The target was a Rieske domain-containing protein from Alphaproteobacteria, possibly a single domain of it.

Target sequence: MSEVWHSVCARDEVQAGAMLPIEIGDMHIAVYNVDDEYFATDNICTHGFALLTDGFLDGDSVECALHGGCFNIRTGKALCEPVDVDLRTFRTRLVDDRVEVCIDGA

Starting antibody Fv, with the heavy (HC) and light (LC) variable domains each numbered sequentially: VH: EVQLQESGAELVRPGTSVKMSCKAAGYSFEYYPHGWVKQRPGHGLEWIGDIYPLYDITNYNEKFKGKATLTADTSSSTAYMQLSSLTSEDSALYYCARLNFKYPGAFDYWGQGTLVTVSA VL: DIVMTQSPASLSASVGETVTITCRASENIDGYLTWYQQKQGKSPQLLVYNADNLAEGVPSRFSGSGSGTQFSLKINSLQPEDFGSYYCQHYDGYYRTFGTGTKLEIK

Here is the predicted structure of the unmutated complex.
Amino acid sequence: MSEVWHSVCARDEVQAGAMLPIEIGDMHIAVYNVDDEYFATDNICTHGFALLTDGFLDGDSVECALHGGCFNIRTGKALCEPVDVDLRTFRTRLVDDRVEVCIDGA
Amino acid sequence: EVQLQESGAELVRPGTSVKMSCKAAGYSFEYYPHGWVKQRPGHGLEWIGDIYPLYDITNYNEKFKGKATLTADTSSSTAYMQLSSLTSEDSALYYCARLNFKYPGAFDYWGQGTLVTVSA
Amino acid sequence: DIVMTQSPASLSASVGETVTITCRASENIDGYLTWYQQKQGKSPQLLVYNADNLAEGVPSRFSGSGSGTQFSLKINSLQPEDFGSYYCQHYDGYYRTFGTGTKLEIK
Repeated sequence: MSEVWHSVCARDEVQAGAMLPIEIGDMHIAVYNVDDEYFATDNICTHGFALLTDGFLDGDSVECALHGGCFNIRTGKALCEPVDVDLRTFRTRLVDDRVEVCIDGA
Repeated sequence: EVQLQESGAELVRPGTSVKMSCKAAGYSFEYYPHGWVKQRPGHGLEWIGDIYPLYDITNYNEKFKGKATLTADTSSSTAYMQLSSLTSEDSALYYCARLNFKYPGAFDYWGQGTLVTVSA
Repeated sequence: DIVMTQSPASLSASVGETVTITCRASENIDGYLTWYQQKQGKSPQLLVYNADNLAEGVPSRFSGSGSGTQFSLKINSLQPEDFGSYYCQHYDGYYRTFGTGTKLEIK
């Protein structure tokens, strides 16, 4: 219900085609830049528990480095085996050249 | 401060089941995977499985599928492990531990262990 | 089906000595190699993560090294509190395998 926006990085800290791990409290979140649009998901692969930001970003798809599971970063949708559980996604915005991530509730 | 408090020792009969608990404090329980590890004297450490409460995902060592069932209750910040069809081979000390992504792949905090003794 | 074999299985040493414990994987491994210390009657404690990084608060006399199939934990100038058991662990992002363990005893 309540929305909280967190300023997590400067926009230029995530170059086009790149991704960045961020933490909001105990939450591990990945921020992605695809053609100067910013997206955010949980940063933990839902098959094996490794960071997605240690993997590979190719267009709209992030691939886990260890087992090759992949997800659409816009929707969180699991795209290929071994993953079959979708990621949570978070809304993003730019405010004063900073990326903000929306977390529902407190 | 981070705490993992495991339930007390269990003396149980063969063929029965036991359910032990691991209560977390000092952090947001659901955002960390938790593992369970078996230790018998002379046998070292043996991984049973991990649970990730945020997504309710469990990953099991194949050896323990059918023996162990991992669950979590986020409202009480508690992980559970149930062992079924107990035999003397299940007599062991059972640890729960937190996987912290600051230390990739590692359990950074361990409970004190739950001793299970299956009566002969 | 990775097997992690530690050597030696047990070791006696004196305070002040330098010791090395090895952990050998049955095949070339990807993923994370971890070292834990377990003192008598206590829970395991994290020492080294990702093969060669010390966890916060671990004394600098500990060091980890290695890659592929062979990993080592070195303890310089042993202290009385260092006696106990040591375990390596491999984590491939899903499956965990502990080493066979090394017991370090006072000579």

All structures and effects on binding described here were inferred by computation, not observed in experiments.

## Design 1: HC Y52K

The first change, Y52K, replaced HC Tyr52, a CDR-H2 residue that rested against Ile44 and Phe49 of the target. Predicted binding was sharply reduced relative to the starting design, which remained the running best.

HC Lys52 still reached both residues, but probably made a poorer partner for them. Lysine offers a narrow, flexible chain in place of a broad ring, and it brought a charge to a hydrophobic patch.

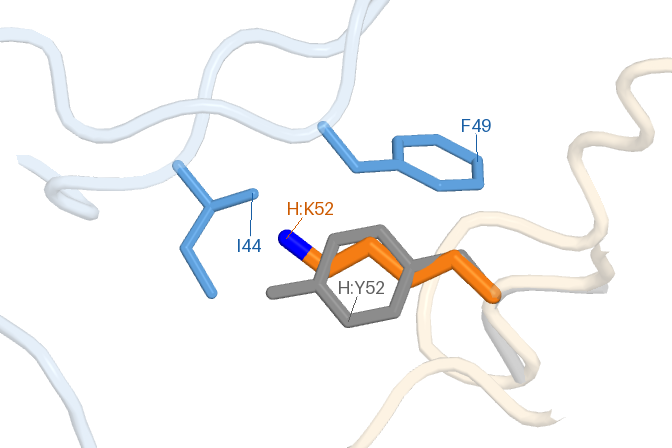
HC Y52K beside target Ile44 and Phe49, with the old side chain in gray, the new one in orange and target residues in blue. These views use one predicted model apiece and draw its polar contacts as dashes; a bond that most other predictions lack is treated as absent in the text.

## Design 2: HC Y32W+I57V

In CDR-H1, HC Tyr32 packed against target Asp26 and hydrogen-bonded to it. In CDR-H2, HC Ile57 touched target Thr46, Phe49 and Val85. Together, Y32W+I57V were predicted to stabilize the complex, and this design became the running best.

HC Trp32 gave up the hydrogen bond but spanned target Asp26 and His28, while the smaller HC Val57 kept Phe49 and Val85 and lost Thr46. Either the wider ring or the trimmed side chain could have improved the fit.

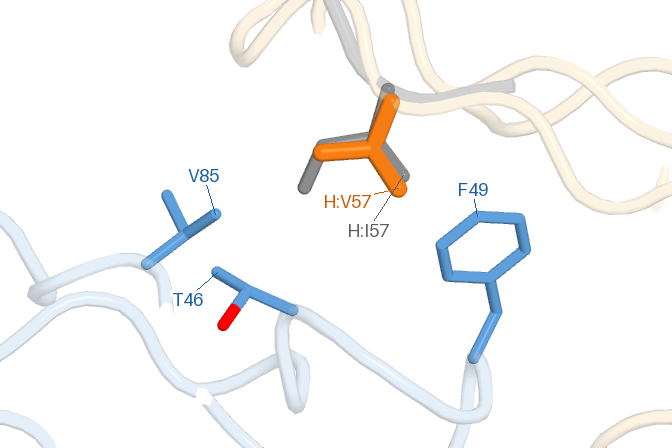
HC I57V with target Thr46, Phe49 and Val85.

## Design 3: HC Y31R

Y31R put arginine in place of HC Tyr31, which lay against target Asp26 and Met27. The change was predicted to diminish binding greatly and was dropped.

HC Arg31 formed a salt bridge with Asp26 and still touched Met27, but it also came close to target Arg88. Across the interface, LC Tyr91 and Gly93 lost their hydrogen bonds to the backbone of target Phe49. Repulsion between the arginines and a shifted pose may have outweighed the salt bridge.

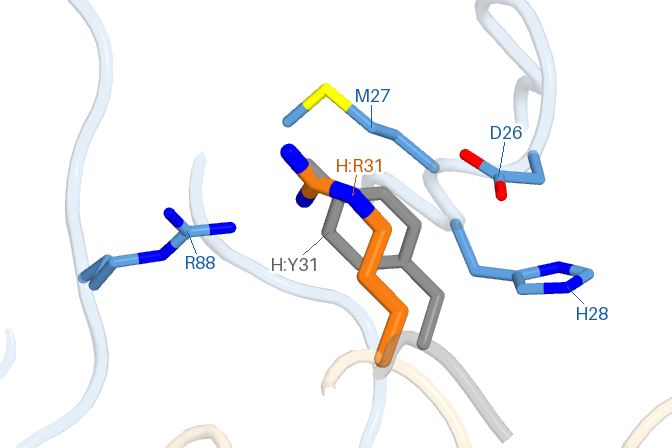
HC Y31R among target Asp26, Met27, His28 and Arg88.

## Design 4: HC W32S

W32S removed the large ring of HC Trp32, which had covered target Asp26 and His28. Predicted binding was essentially unchanged, so design 2 remained the running best.

HC Ser32 made no lasting contact with the target. The tryptophan's packing therefore seemed to be worth little, a reason not to assume that it had driven the gain in design 2.

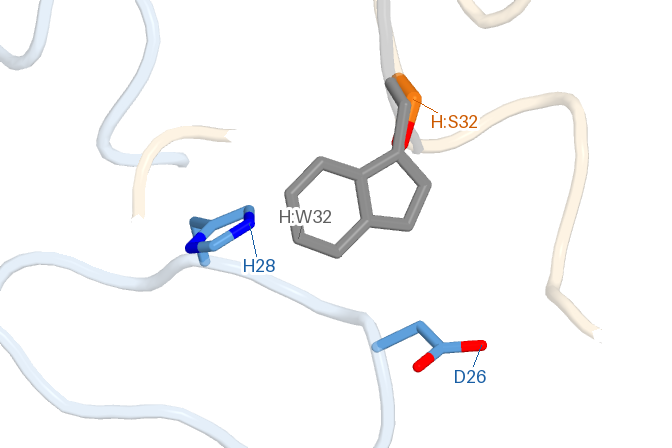
HC W32S near target Asp26 and His28.

## Design 5: HC Y31F

Y31F took only the hydroxyl from HC Tyr31, the ring lying on target Asp26 and Met27. This left predicted binding about where it was, and the change was not kept.

HC Phe31 preserved both contacts, although nearby HC Ser28 lost its side-chain hydrogen bond to Asp26. Set beside the arginine result, this suggested that an uncharged ring suited the position and that its hydroxyl was optional.

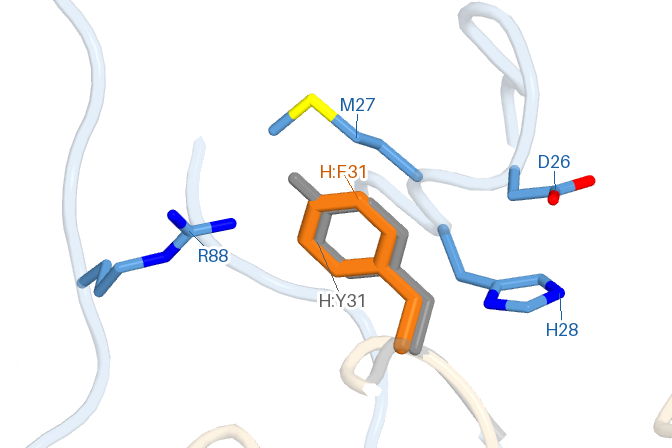
HC Y31F with target Asp26, Met27, His28 and Arg88.

## Design 6: LC Y91S+G93T

Both changes fell in CDR-L3, where the side chain of LC Tyr91 and the backbone of LC Gly93 each hydrogen-bonded to the backbone of target Phe49. Y91S+G93T was predicted to destabilize the complex, and neither change was retained.

Both bonds disappeared. LC Ser91 only grazed target Leu66, while LC Thr93 touched His47 and Gly68 and bonded to the backbones of Leu66 and Gly68. HC Pro104 also met target Ala50 and Leu66, and CDR-H1 lost contacts. The binder appeared to have settled into a less favorable position, though the two changes could not be separated.

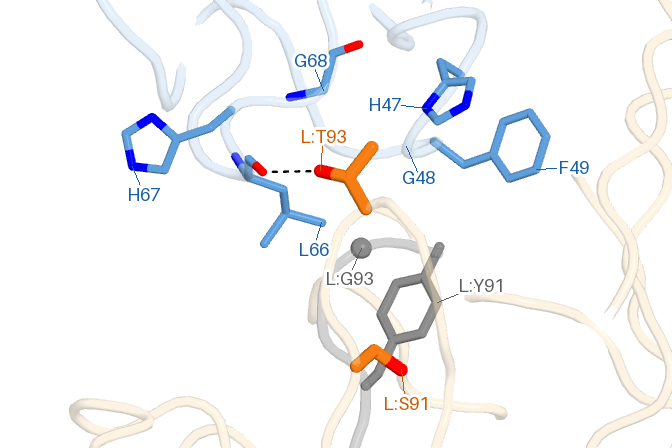
LC Y91S+G93T with target His47, Gly48, Phe49, Leu66, His67 and Gly68.

## Design 7: HC P33G+Y52V

HC Pro33 in CDR-H1 touched target Phe49, and HC Tyr52 touched both Phe49 and Ile44. Shrinking them with P33G+Y52V reduced predicted binding by a wide margin, leaving the running best in place.

HC Gly33 had no stable contact, HC Val52 reached only Phe49, and HC Asp50 lost its contact with Phe49. The pair probably stripped too much cover from this hydrophobic patch, and glycine may also have loosened the loop.

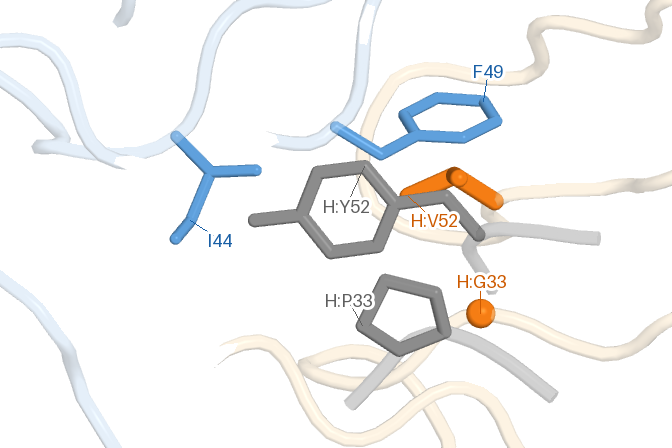
HC P33G+Y52V next to target Ile44 and Phe49.

## Design 8: LC Y94F

Y94F removed the hydroxyl from LC Tyr94, a CDR-L3 residue that leaned on target His47 and His67. Predicted binding improved, and the change joined HC Y32W+I57V in the new running best.

LC Phe94 lay against target His47 and Gly48. Elsewhere, LC Tyr91 gained packing on target Phe49, and LC Tyr32 bonded to target Asp54. The hydroxyl had shown no hydrogen bond to the target, so shedding it may have let the ring sit more snugly without burying an unpaired polar group.

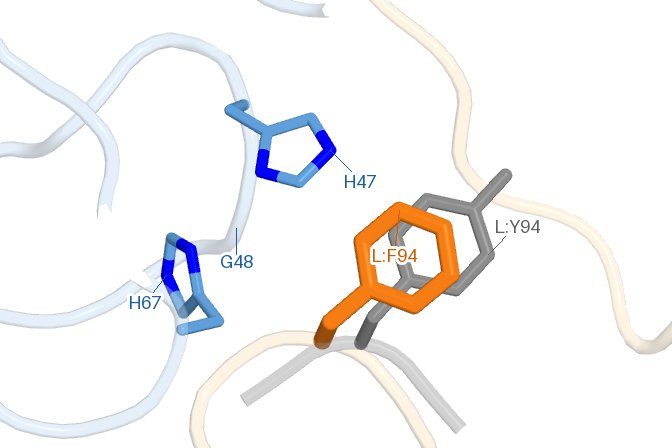
LC Y94F with target His47, Gly48 and His67.

## Design 9: LC G93T

This time G93T was made alone, adding a branched side chain where LC Gly93 had paired backbone to backbone with target Phe49. It was predicted to destabilize the complex severely and was set aside.

LC Thr93 instead bonded to the backbone of target Leu66 and touched His67 and Gly68. HC Phe101 lost target Ala50, and HC Tyr31 and LC Tyr32 each lost a hydrogen bond. In these surroundings, threonine apparently could not fit while preserving the pairing with Phe49.

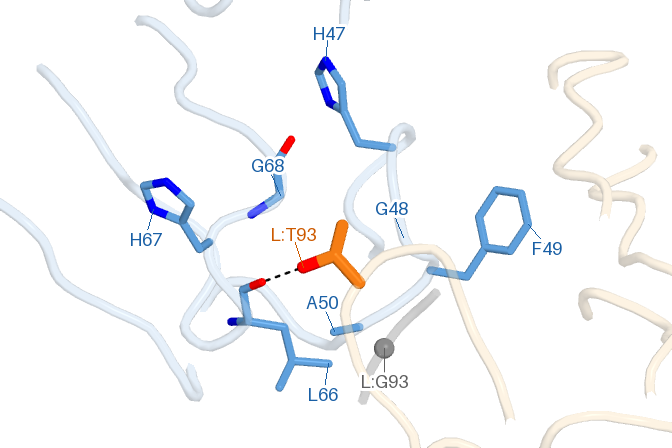
LC G93T with target Phe49, Leu66, His67, Gly68 and their neighbors.

## Design 10: HC D56G + LC G93T

HC Asp56 in CDR-H2 had no persistent target contact, while LC Gly93 held its backbone bond to target Phe49. With D56G+G93T, predicted binding fell far below that of design 8, which stayed the running best.

HC Gly56 made no contact either, and LC Thr93 again traded target Phe49 for the backbone of Leu66. The loss resembled that from G93T alone, with no sign that D56G compensated.

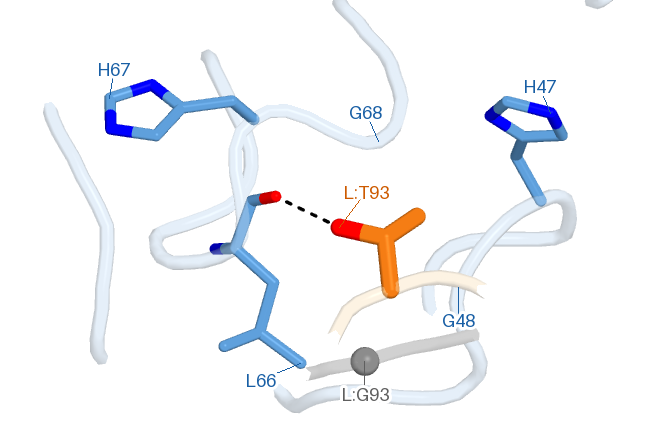
LC G93T, with the old binder laid onto the new pose, near target His47, Gly48, Leu66, His67 and Gly68.

## Design 11: HC Y55R

Y55R altered a well-connected CDR-H2 residue. HC Tyr55 packed against target Asp42, Thr46, Val85, Leu87 and Arg88, and hydrogen-bonded to Asp42 and the Arg88 backbone. Arginine here was predicted to diminish binding and was not adopted.

HC Arg55 made a salt bridge with Asp42 and a bond to the backbone of target Asp86, but none of the ring's packing survived. A charge pair was probably a poor exchange for a side chain that both filled the site and satisfied its polar groups.

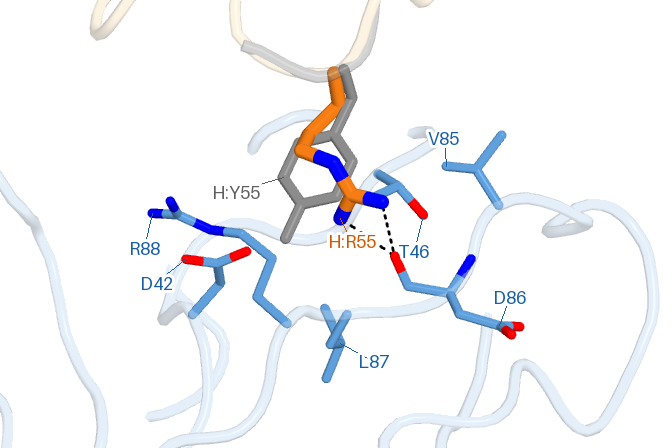
HC Y55R among target Asp42, Thr46, Val85, Asp86, Leu87 and Arg88.

## Design 12: HC Y27H

HC Tyr27 in CDR-H1 only brushed target Asp26. Y27H brought a steep reduction in predicted binding, and the running best stood.

HC His27 brushed Asp26 just as lightly, so the direct contacts did not explain the result. Tyrosine may have supported the loop's shape, since HC Tyr31 lost its backbone bond to target His28, and more distant contacts also vanished.

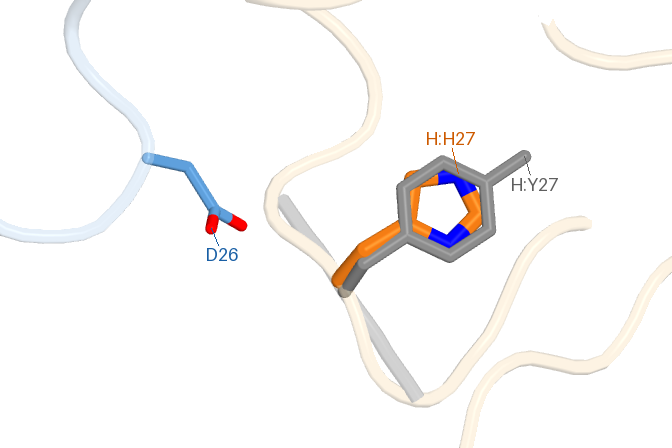
HC Y27H beside target Asp26.

## Design 13: HC N59S

N59S shortened HC Asn59, a CDR-H2 residue that hydrogen-bonded to the backbone of target His47 and touched Phe49. The complex was predicted to be strongly destabilized, so asparagine was kept.

HC Ser59 no longer held on to the target. HC Phe101 also lost target Phe49 and Ala50, although HC Leu99 picked up Phe49. Serine was probably too short to supply a bond that had helped position this target loop.

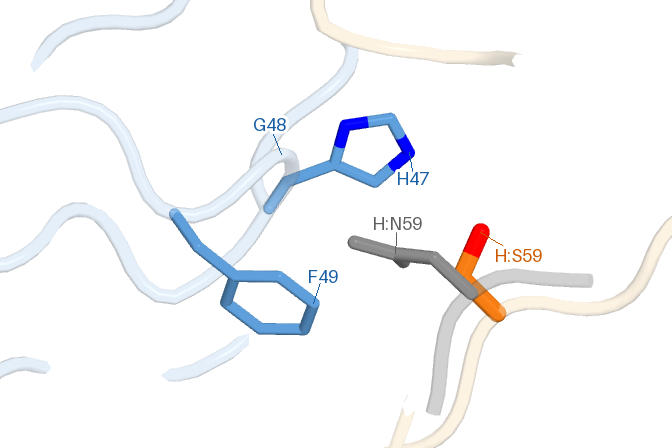
HC N59S with target His47, Gly48 and Phe49.

## Design 14: HC P104A + LC G93T

HC Pro104 in CDR-H3 had no regular contact with the target, and LC Gly93 bonded to the backbone of target Phe49. P104A+G93T was predicted to boost binding and became the running best.

Here LC Thr93 kept the backbone bond to Phe49 and added packing on target Ala50, while HC Trp32 gained a hydrogen bond to target Asp26. HC Ala104 itself made no steady contact. Because G93T alone had fared badly on the same background, replacing the rigid proline probably let the loops accommodate threonine. P104A was never tested alone, so threonine's own contribution remained uncertain.

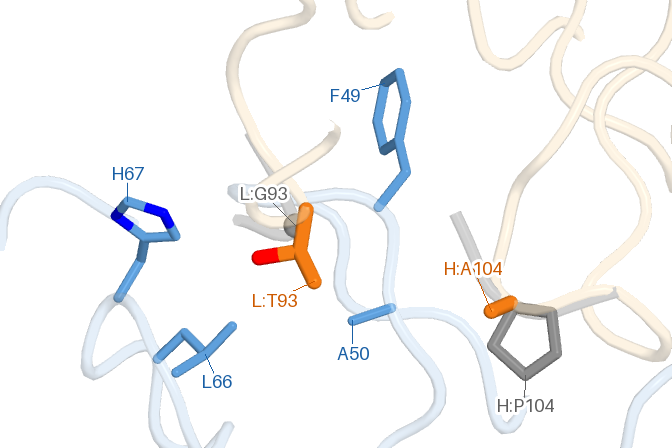
HC P104A and LC G93T with target Phe49, Ala50, Leu66 and His67.

## Design 15: HC S28R+F101L

HC Ser28 hydrogen-bonded to target Asp26 through both backbone and side chain. HC Phe101, in CDR-H3, covered target Ile44, Phe49, Ala50 and Leu51. Predicted binding was reduced by S28R+F101L, and the pair was discarded.

HC Arg28 kept the backbone bond but lost the side-chain one and formed no salt bridge. HC Leu101 touched the same residues as before, and HC Lys102 gained a salt bridge with target Glu23. Leucine may have filled the patch less fully, but either change could have been responsible.

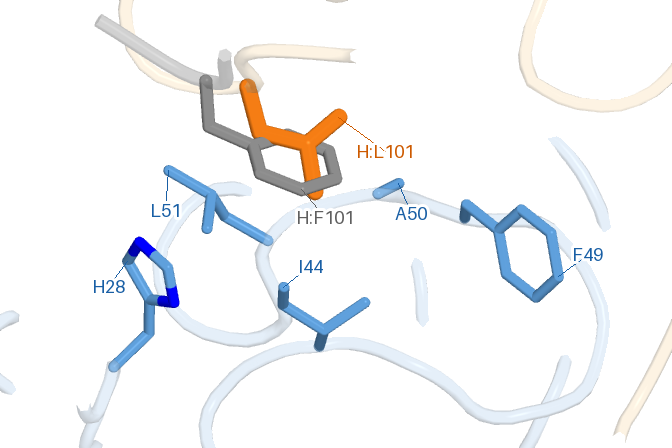
HC F101L with target His28, Ile44, Phe49, Ala50 and Leu51.

## What the predictions favored

Design 14 was the best overall, carrying HC Y32W+I57V+P104A and LC G93T+Y94F. Its predicted binding was greatly improved over the start, and its interface was modelled with confidence.

Final sequence: VH: EVQLQESGAELVRPGTSVKMSCKAAGYSFEYWPHGWVKQRPGHGLEWIGDIYPLYDVTNYNEKFKGKATLTADTSSSTAYMQLSSLTSEDSALYYCARLNFKYAGAFDYWGQGTLVTVSA VL: DIVMTQSPASLSASVGETVTITCRASENIDGYLTWYQQKQGKSPQLLVYNADNLAEGVPSRFSGSGSGTQFSLKINSLQPEDFGSYYCQHYDTFYRTFGTGTKLEIK

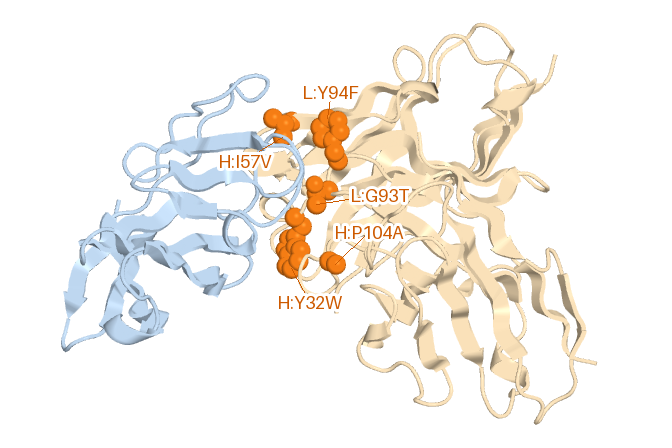
The whole final complex, with the target in pale blue, the binder in pale orange and side chains that differ from the start as orange spheres.

The predictions favored enclosing target Phe49 and Ile44 with largely nonpolar side chains, supplied by HC Pro33, Tyr52 and Phe101, with Val57 alongside. They also favored hydrogen bonds to that target loop's backbone, from HC Asn59 to His47 and from LC Tyr91 and Thr93 to Phe49. Threonine at LC 93 was favorable only alongside HC Ala104, and phenylalanine beat tyrosine at LC 94, against target His47.

On the flanks, the models preferred tyrosine at HC 55, between target Asp42 and Arg88, and an uncharged ring at HC 31, by target Asp26 and Met27. HC 32 tolerated large or small side chains, whereas HC Tyr27 was best left alone despite its slight contact. The predictions argued against shrinking the residues around target Phe49 (HC I57V excepted), and against replacing interface rings with lysine or arginine, even where a salt bridge could form.